Redesigning an antibody Fv against a PadR family transcriptional regulator

Target, from Erysipelotrichaceae: MAITVSGSLMDLCVLSLAAREDLYGYKLTQQMKELFDISESSLYPVLRRLTKAGLLKTYDLPHDGRMRRYYALTDSGFDALSEYREEWESFAKKINYLVEMDVERVQRRLGQ

Starting Fv, numbered sequentially along each chain: VH: QVQLVQSGAEVKKPGASVKVSCKASGYNIYYHRMNWVRQAPGQGLEWMGLISPLFGSINYAQKLQGRVTMTTDTSTSTAYMELRSLRSDDTAVYYCARMRGESPDDYWGQGTLVTVSS VL: DIQMTQSPSSLSASVGDRVTITCKASQNIITNLGWYQQKPGKAPKRLIYSADKLDSGVPSRFSGSGSGTEFTLTISNLQPEDFATYYCQQYFTTPYTFGQGTKLEIK

Structure prediction before any mutation:
Amino acid sequence: MAITVSGSLMDLCVLSLAAREDLYGYKLTQQMKELFDISESSLYPVLRRLTKAGLLKTYDLPHDGRMRRYYALTDSGFDALSEYREEWESFAKKINYLVEMDVERVQRRLGQ
Amino acid sequence: QVQLVQSGAEVKKPGASVKVSCKASGYNIYYHRMNWVRQAPGQGLEWMGLISPLFGSINYAQKLQGRVTMTTDTSTSTAYMELRSLRSDDTAVYYCARMRGESPDDYWGQGTLVTVSS
Amino acid sequence: DIQMTQSPSSLSASVGDRVTITCKASQNIITNLGWYQQKPGKAPKRLIYSADKLDSGVPSRFSGSGSGTEFTLTISNLQPEDFATYYCQQYFTTPYTFGQGTKLEIK
């Protein structure tokens, strides 16, 4: 099974994108798909949940005769993002420690 | 503008309990972990534990497990640390602190002296 | 628990000196280490996080280095306001233990 982006890591990714600029749902989905093998159907529940939690807010603007729904990071969203980043950086350091331990030994074994 | 203001000094007898408050302003305490650190007179710093309301987690130093309770009240923007069954070696200044290991800047309360004497 | 051992326990130095304080962890803590300054009657103040990153407003004469188990705090061009007690703290795993402290005194 491939390593996937889900749960709290998905929250971190979505909040991080929204922190850079307000994004409508299709654009946010495109940016996530450029980095990860994910579906549009996995992102909509995240956007809905984060909006219900008050971490994102929405507004609609007209574009080419249709309304686009934009997602913007709230003040609470910035606070939450800060704590998600702390958790990720701590977690990633530990994972990297494990996977990089004994790299020389592993490389020698694979070179046989 | 982040500020942590602690409750005043307390004098307690052995066996009593103390509950130190830490009122936060300039941010929402729900989204940030709060650490508690104490310092006995003339001694170094001792980490007591932390609480993360956002993630619903609490960690206590093992030596204090069973005697300490850390809570938050988001509606009053206040963190609490309660230490029970006090002993004379619990005499210390108690600090609350917002610490972030992977981001700049920590914030500390002014400290609360708790004196335990018979 | 991870033991954090600082050396020296105290030192005397003059304004303008360069001083180095070391901190040894009993196990690998990667770079999960902070350096704190404390003056008498005051709360500690963090100077360095993640072993080598300065907190906001901390003068560049402070620097940190190290990873794994050995870490150093270096203070160049020592100033009168730098005379204090310094602590390292690991935050790799709970309890987030402090070193015993290093008192830096004016000569």

All structures and binding effects here are predictions from modelled interfaces, not measurements.

1. VH R33 forms salt bridges with target E83 and E87, while VH S103 and VL N32 hydrogen-bond to target E86 and K93 respectively. VH R33Y, VH S103G and VL N32Y: keep or toss? Prediction: toss; binding worsens greatly. No reliable pose emerges, perhaps because the acidic patch loses its positive partner. The starting design remains the template, the best so far.

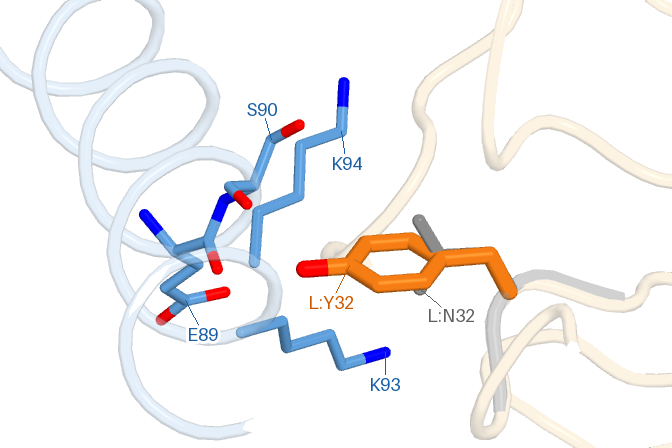
VL N32Y overlaid on the earlier pose near target K93 and K94, with the old side chain gray, the new orange and target residues blue. The close-ups each come from a single predicted structure, whose polar contacts are dashed; the text follows the consensus of the predictions, so the two can differ.

2. VH L54 rests against target A80 and E83; VL F92 touches target K94 and hydrogen-bonds to it through the backbone. Which way does binding move with VH L54F and VL F92W? Prediction: upward. VH F54 touches target L55, A80 and Y84, and VL W92 adds target K93 and Y97. The larger aromatic surfaces probably outweigh two lost VL contacts with target K93. Both replacements enter the template.

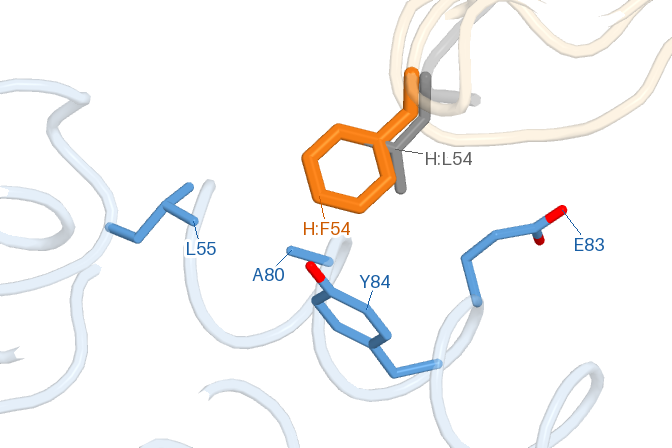
VH L54F beside target L55, A80, E83 and Y84.

3. VH Y31 covers target L55, S76, D79 and A80; VH F55 covers target E83, Y84 and E87; VH R100 grazes target S82 and E86. How does a mutant with VH Y31V, F55V and R100S compare with the template? Prediction: it probably underperforms. Its placement is uncertain, but valines may be too short to replace the rings.

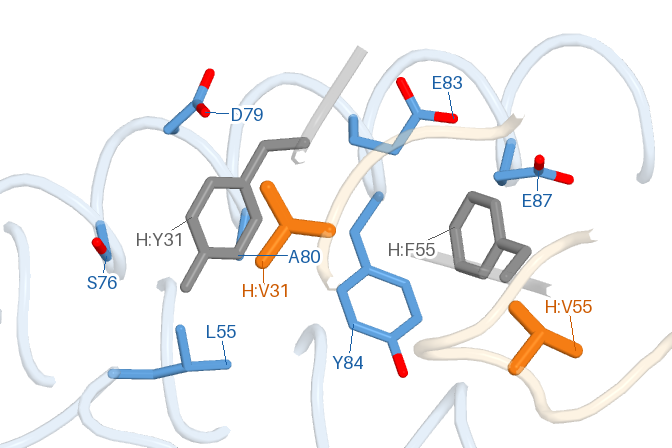
VH Y31V and F55V near target L55, A80 and Y84.

4. VL N28 touches target Y97 in the starting design, and VH Y31 and R33 still hold their patches. Keep or toss VH Y31R, VH R33H and VL N28L? Prediction: toss; binding is much weaker. No pose is dependable. Histidine, shorter and mostly neutral, probably cannot reproduce arginine's salt bridges.

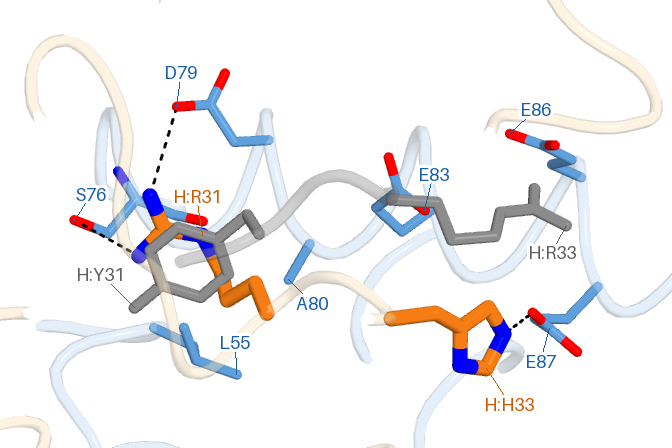
VH Y31R and R33H near target D79, E83 and E87.

5. VH E102 touches target E89 and pairs with target K93, VL N32's partner; VH Y31 lies against target A80. Where do VH Y31F, VH E102G and VL N32D send binding? Prediction: no appreciable change, so the template stays. VH F31 keeps tyrosine's contacts, suggesting the hydroxyl is dispensable. VH G102 merely brushes target E86, while VL D32 makes a salt bridge with target K93, possibly offsetting that loss and lost contacts at VL I30 and T31.

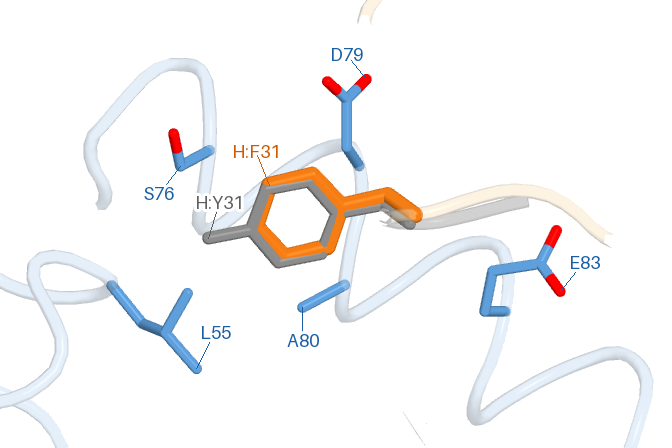
VH Y31F against target L55, S76, D79 and A80.

6. VH Y31 spans target L55 to A80's helix, and VH S103 hydrogen-bonds to target E86. How do VH Y31L and S103N measure up? Prediction: the mutant probably falls far short of the template. With no trustworthy pose, one guess is that greasy leucine cannot substitute for a flat ring.

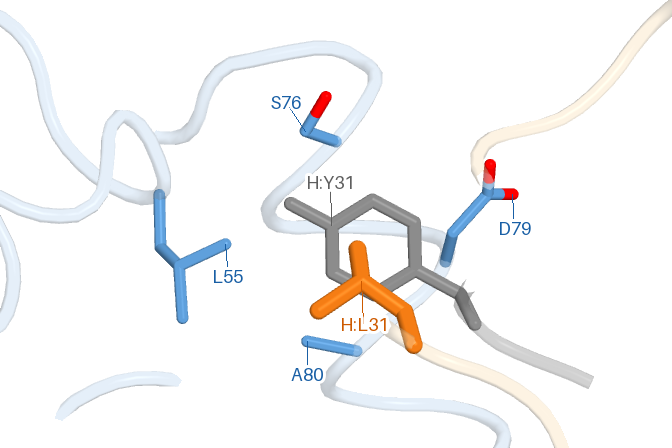
VH Y31L near target L55, S76, D79 and A80.

7. VH F55 lies against target E83, Y84 and E87. VH F55Y alone: keep or toss? Prediction: toss; binding worsens. The pose is unresolved, but the only addition is a hydroxyl, which may be crowded or costly to bury here.

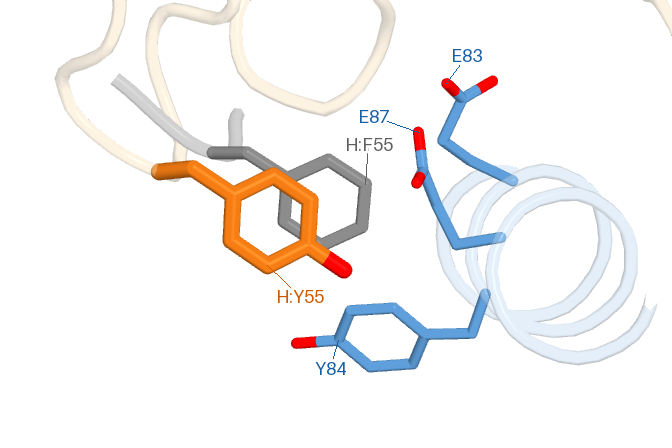
VH F55Y near target E83, Y84 and E87.

8. VH F54 touches target L55, A80 and Y84; VL W92 covers target K93, K94 and Y97; VL N32 bonds to target K93. Which direction does binding take with VH F54L, VL N32Y and VL W92F? Prediction: sharply downward, with no credible pose. This undoes mutant 2's gains, and tyrosine may also crowd the target lysine.

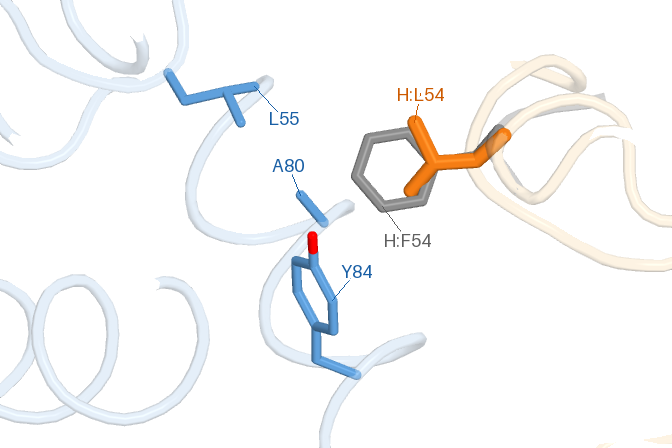
VH F54L overlaid on the earlier pose near target L55, A80 and Y84.

9. VL I30 touches target Y97, VH R33 pairs with target E83 and E87, and VH F54 meets target Y84. How do VH R33F, VH F54Q and VL I30G fare against the template? Prediction: probably far worse. No firm pose appears; losing a charge and two nonpolar side chains together could explain it.

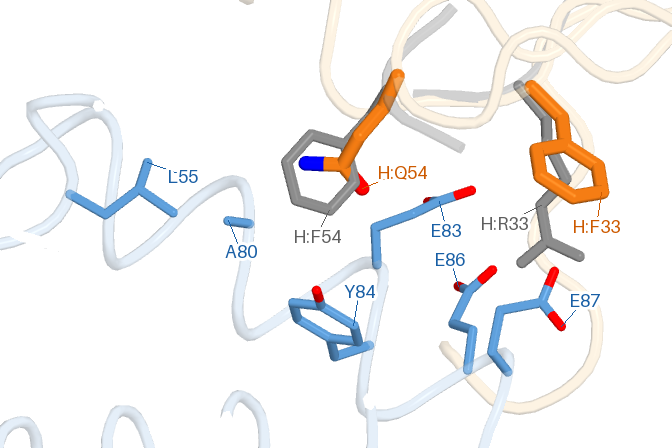
VH R33F and F54Q overlaid on the earlier pose near target E83, Y84 and E87.

10. VH E102 pairs with target K93 but also touches the like-charged target E89. Keep or toss VH E102Y? Prediction: keep; binding improves. Tyrosine lies along target E86, E89, S90 and K93, with a backbone hydrogen bond to the first. Broader packing without charge repulsion probably outweighs the salt bridge. VH H32 and S52 gain hydrogen bonds to target D79 and E83 respectively, while VH S103 loses its bond. This becomes the template.

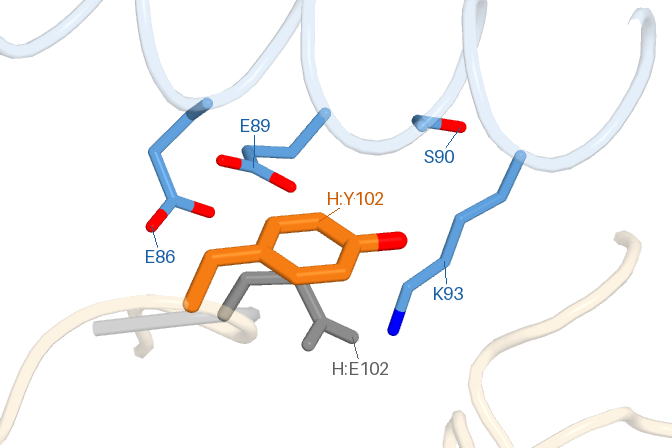
VH E102Y along target E86, E89, S90 and K93.

11. VH Y102 lies along the target helix, VL T31 hydrogen-bonds to target K93, and VL W92 reaches target Y97. Which way do VH Y102W, VL T31Q and VL W92Y shift binding? Prediction: steeply downward. No pose is reliable enough to explain why, though aromatic rings may not be interchangeable here.

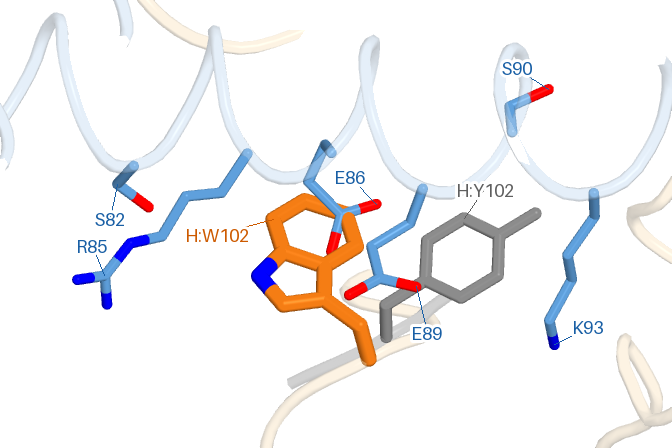
VH Y102W overlaid on the earlier pose near target E86, E89, S90 and K93.

12. VH R33 bridges target E83 and E87, VH R100 contacts target S82 and E86, and VL N32 bonds to target K93. How do VH R33I, VH R100G and VL N32K compare with the template? Prediction: they probably underperform by a wide margin. The pose changes. VH I33 touches target E83 without salt bridges, while VH G100 and VL K32 make only glancing contact. Removing arginines from an acidic surface and placing lysine near lysine both plausibly hurt.

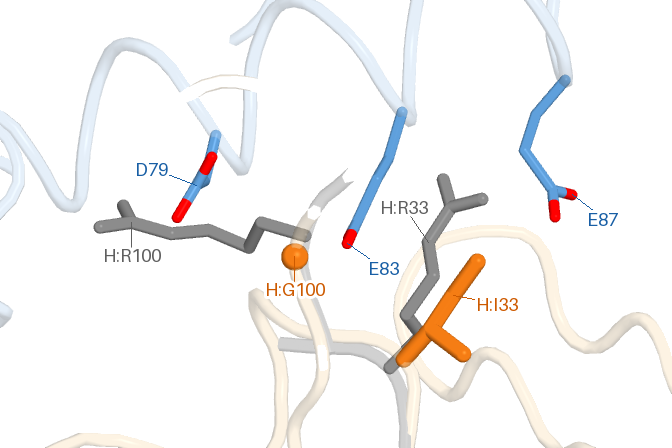
VH R33I and R100G near target D79, E83 and E87, with the old binder overlaid on the new pose.

13. VH G101 and Y102 make backbone hydrogen bonds to target E86; VL W92 spans target K93, K94 and Y97. VH G101R, VH Y102S and VL W92F: keep or toss? Prediction: toss; binding drops greatly. VH R101 gains salt bridges to target E86 and E87, but VH S102 covers only target E89, VL F92 only target K94, and several contacts with target E83 disappear. New charge pairs apparently cannot repay those losses.

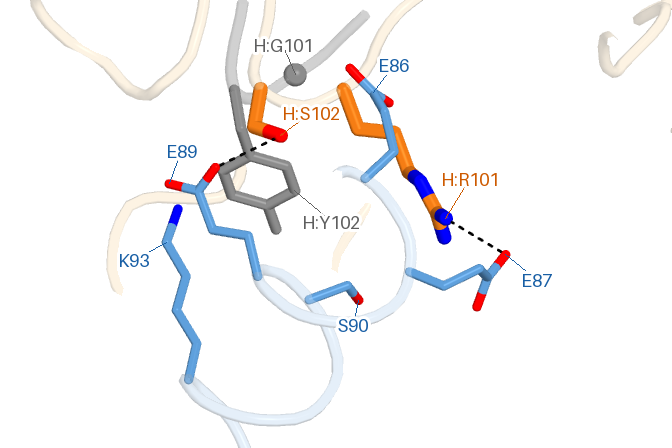
VH Y102S and G101R beside target E86, E87, E89 and K93.

14. VH F54 now touches target A80, E83 and Y84, while VH G101 and Y102 hold target E86. Where does binding go with VH F54L, G101L and Y102E? Prediction: downward. VH L101 keeps the backbone bond, but VH L54 misses target Y84, and VH E102 regains its salt bridge along with its like-charged neighbour, target E89. Reversing the two aromatic replacements is the likely cost.

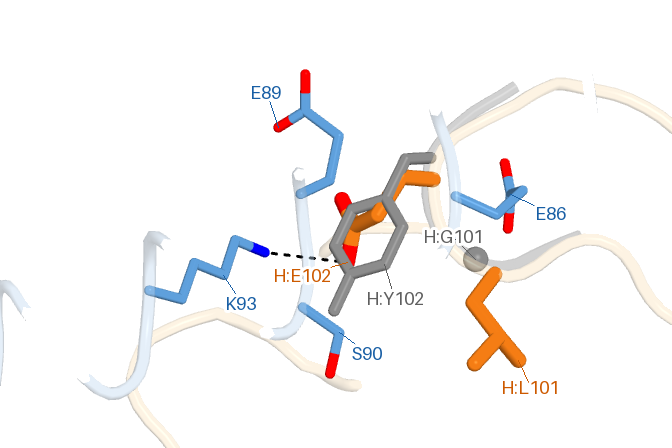
VH Y102E and G101L beside target E86, E89 and K93.

15. VH Y31 covers target L55 and A80, and VH F55 covers target Y84. How do VH Y31M and F55H stand against the template? Prediction: probably far behind. The pose is uncertain; flexible methionine and smaller, polar histidine may both pack poorly.

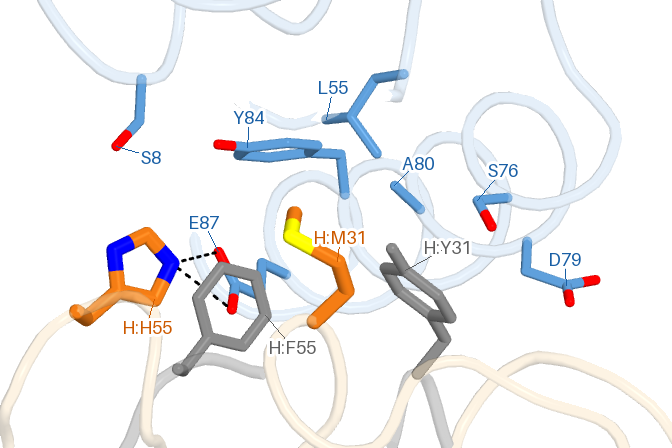
VH Y31M and F55H near target L55, A80, Y84 and E87.

16. VH G101 bonds through its backbone to target E86, VL N32 bonds to target K93, and VL T94 has no steady contact. Keep or toss VH G101H, VL N32D and VL T94S? Prediction: keep; binding improves. VH H101 retains the backbone bond, VL S94 still makes no steady contact, and VL D32 forms a salt bridge with target K93. That pairing is a plausible cause, although no mutant isolates it. All three join the template.

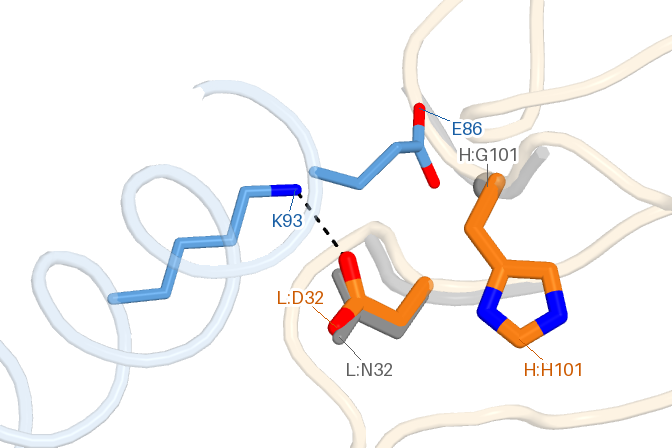
VH G101H and VL N32D with target E86 and K93.

17. VH Y31 covers target L55, S76, D79 and A80; VH Y102 covers target E86, E89, S90 and K93. In which direction do VH Y31S and Y102D move binding? Prediction: far downward. VH S31 hydrogen-bonds to the target S76 backbone but loses target L55. VH D102 pairs with target K93 but loses the packing, and contacts with target E83 dwindle. Small polar groups seem poor substitutes for these rings, despite new contacts at VH N28 and Y30.

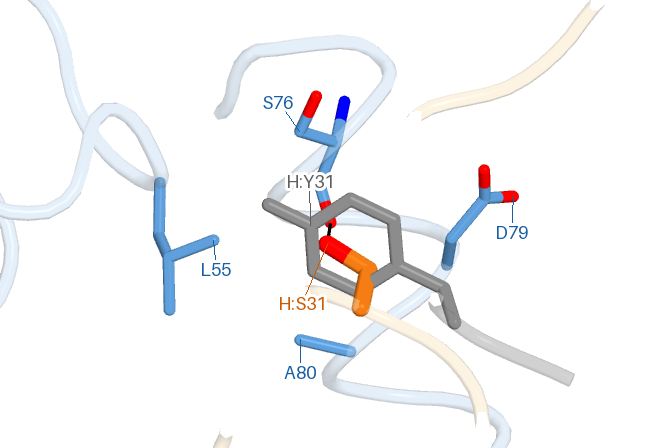
VH Y31S beside target L55, S76, D79 and A80.

18. VH S52 hydrogen-bonds to target E83, VH F55 lies against target Y84, and VL W92 spans target K93, K94 and Y97. How do VH S52H, VH F55N and VL W92Y compare with the template? Prediction: probably much worse. VH H52 keeps its bond, but VH N55 only hydrogen-bonds to target E87, and VL Y92 holds only target K94. VH R33 also trades target E87 for E86. Reduced aromatic packing is the likely problem.

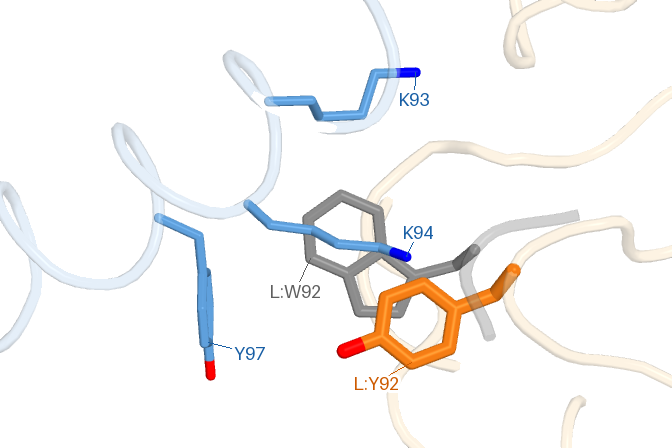
VL W92Y beside target K93, K94 and Y97.

The best design is mutant 16, carrying VH L54F, G101H and E102Y with VL N32D, F92W and T94S. It is predicted to bind far better than the start, with moderate confidence in its interface.

Final sequences: VH: QVQLVQSGAEVKKPGASVKVSCKASGYNIYYHRMNWVRQAPGQGLEWMGLISPFFGSINYAQKLQGRVTMTTDTSTSTAYMELRSLRSDDTAVYYCARMRHYSPDDYWGQGTLVTVSS VL: DIQMTQSPSSLSASVGDRVTITCKASQNIITDLGWYQQKPGKAPKRLIYSADKLDSGVPSRFSGSGSGTEFTLTISNLQPEDFATYYCQQYWTSPYTFGQGTKLEIK

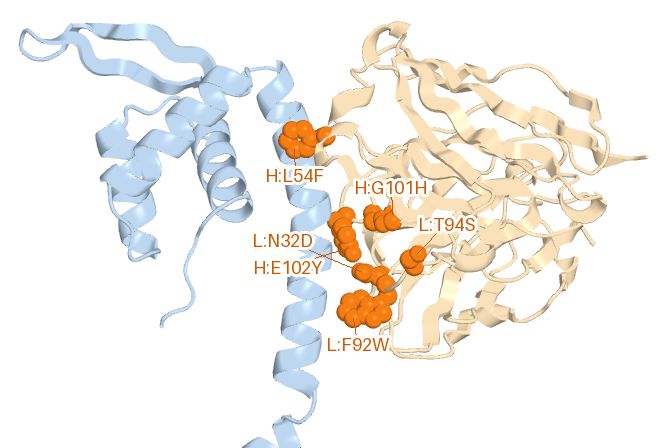
The final complex, with the target pale blue, the binder pale orange and side chains that differ from the start as orange spheres.

For this target, the predictions favor aromatic packing along its helical surface, anchored by complementary charges. They favor tyrosine or phenylalanine at VH 31 over target L55 and A80, phenylalanines at VH 54 and 55 against target Y84, tyrosine at VH 102 along target E86 to K93, and tryptophan at VL 92 reaching target Y97. Among charges, they favor VH R33 facing target E83 and E87, and probably VL D32 facing target K93. VH 101 contacts target E86 through its backbone, so its side chain seems less critical.

They disfavor shrinking these rings, removing VH R33, or placing bulk or positive charge at VL 32, though this evidence comes mostly from combined replacements. The single replacements give the clearest cautions: avoid a hydroxyl on VH F55, and do not give up VH Y102's packing for a salt bridge.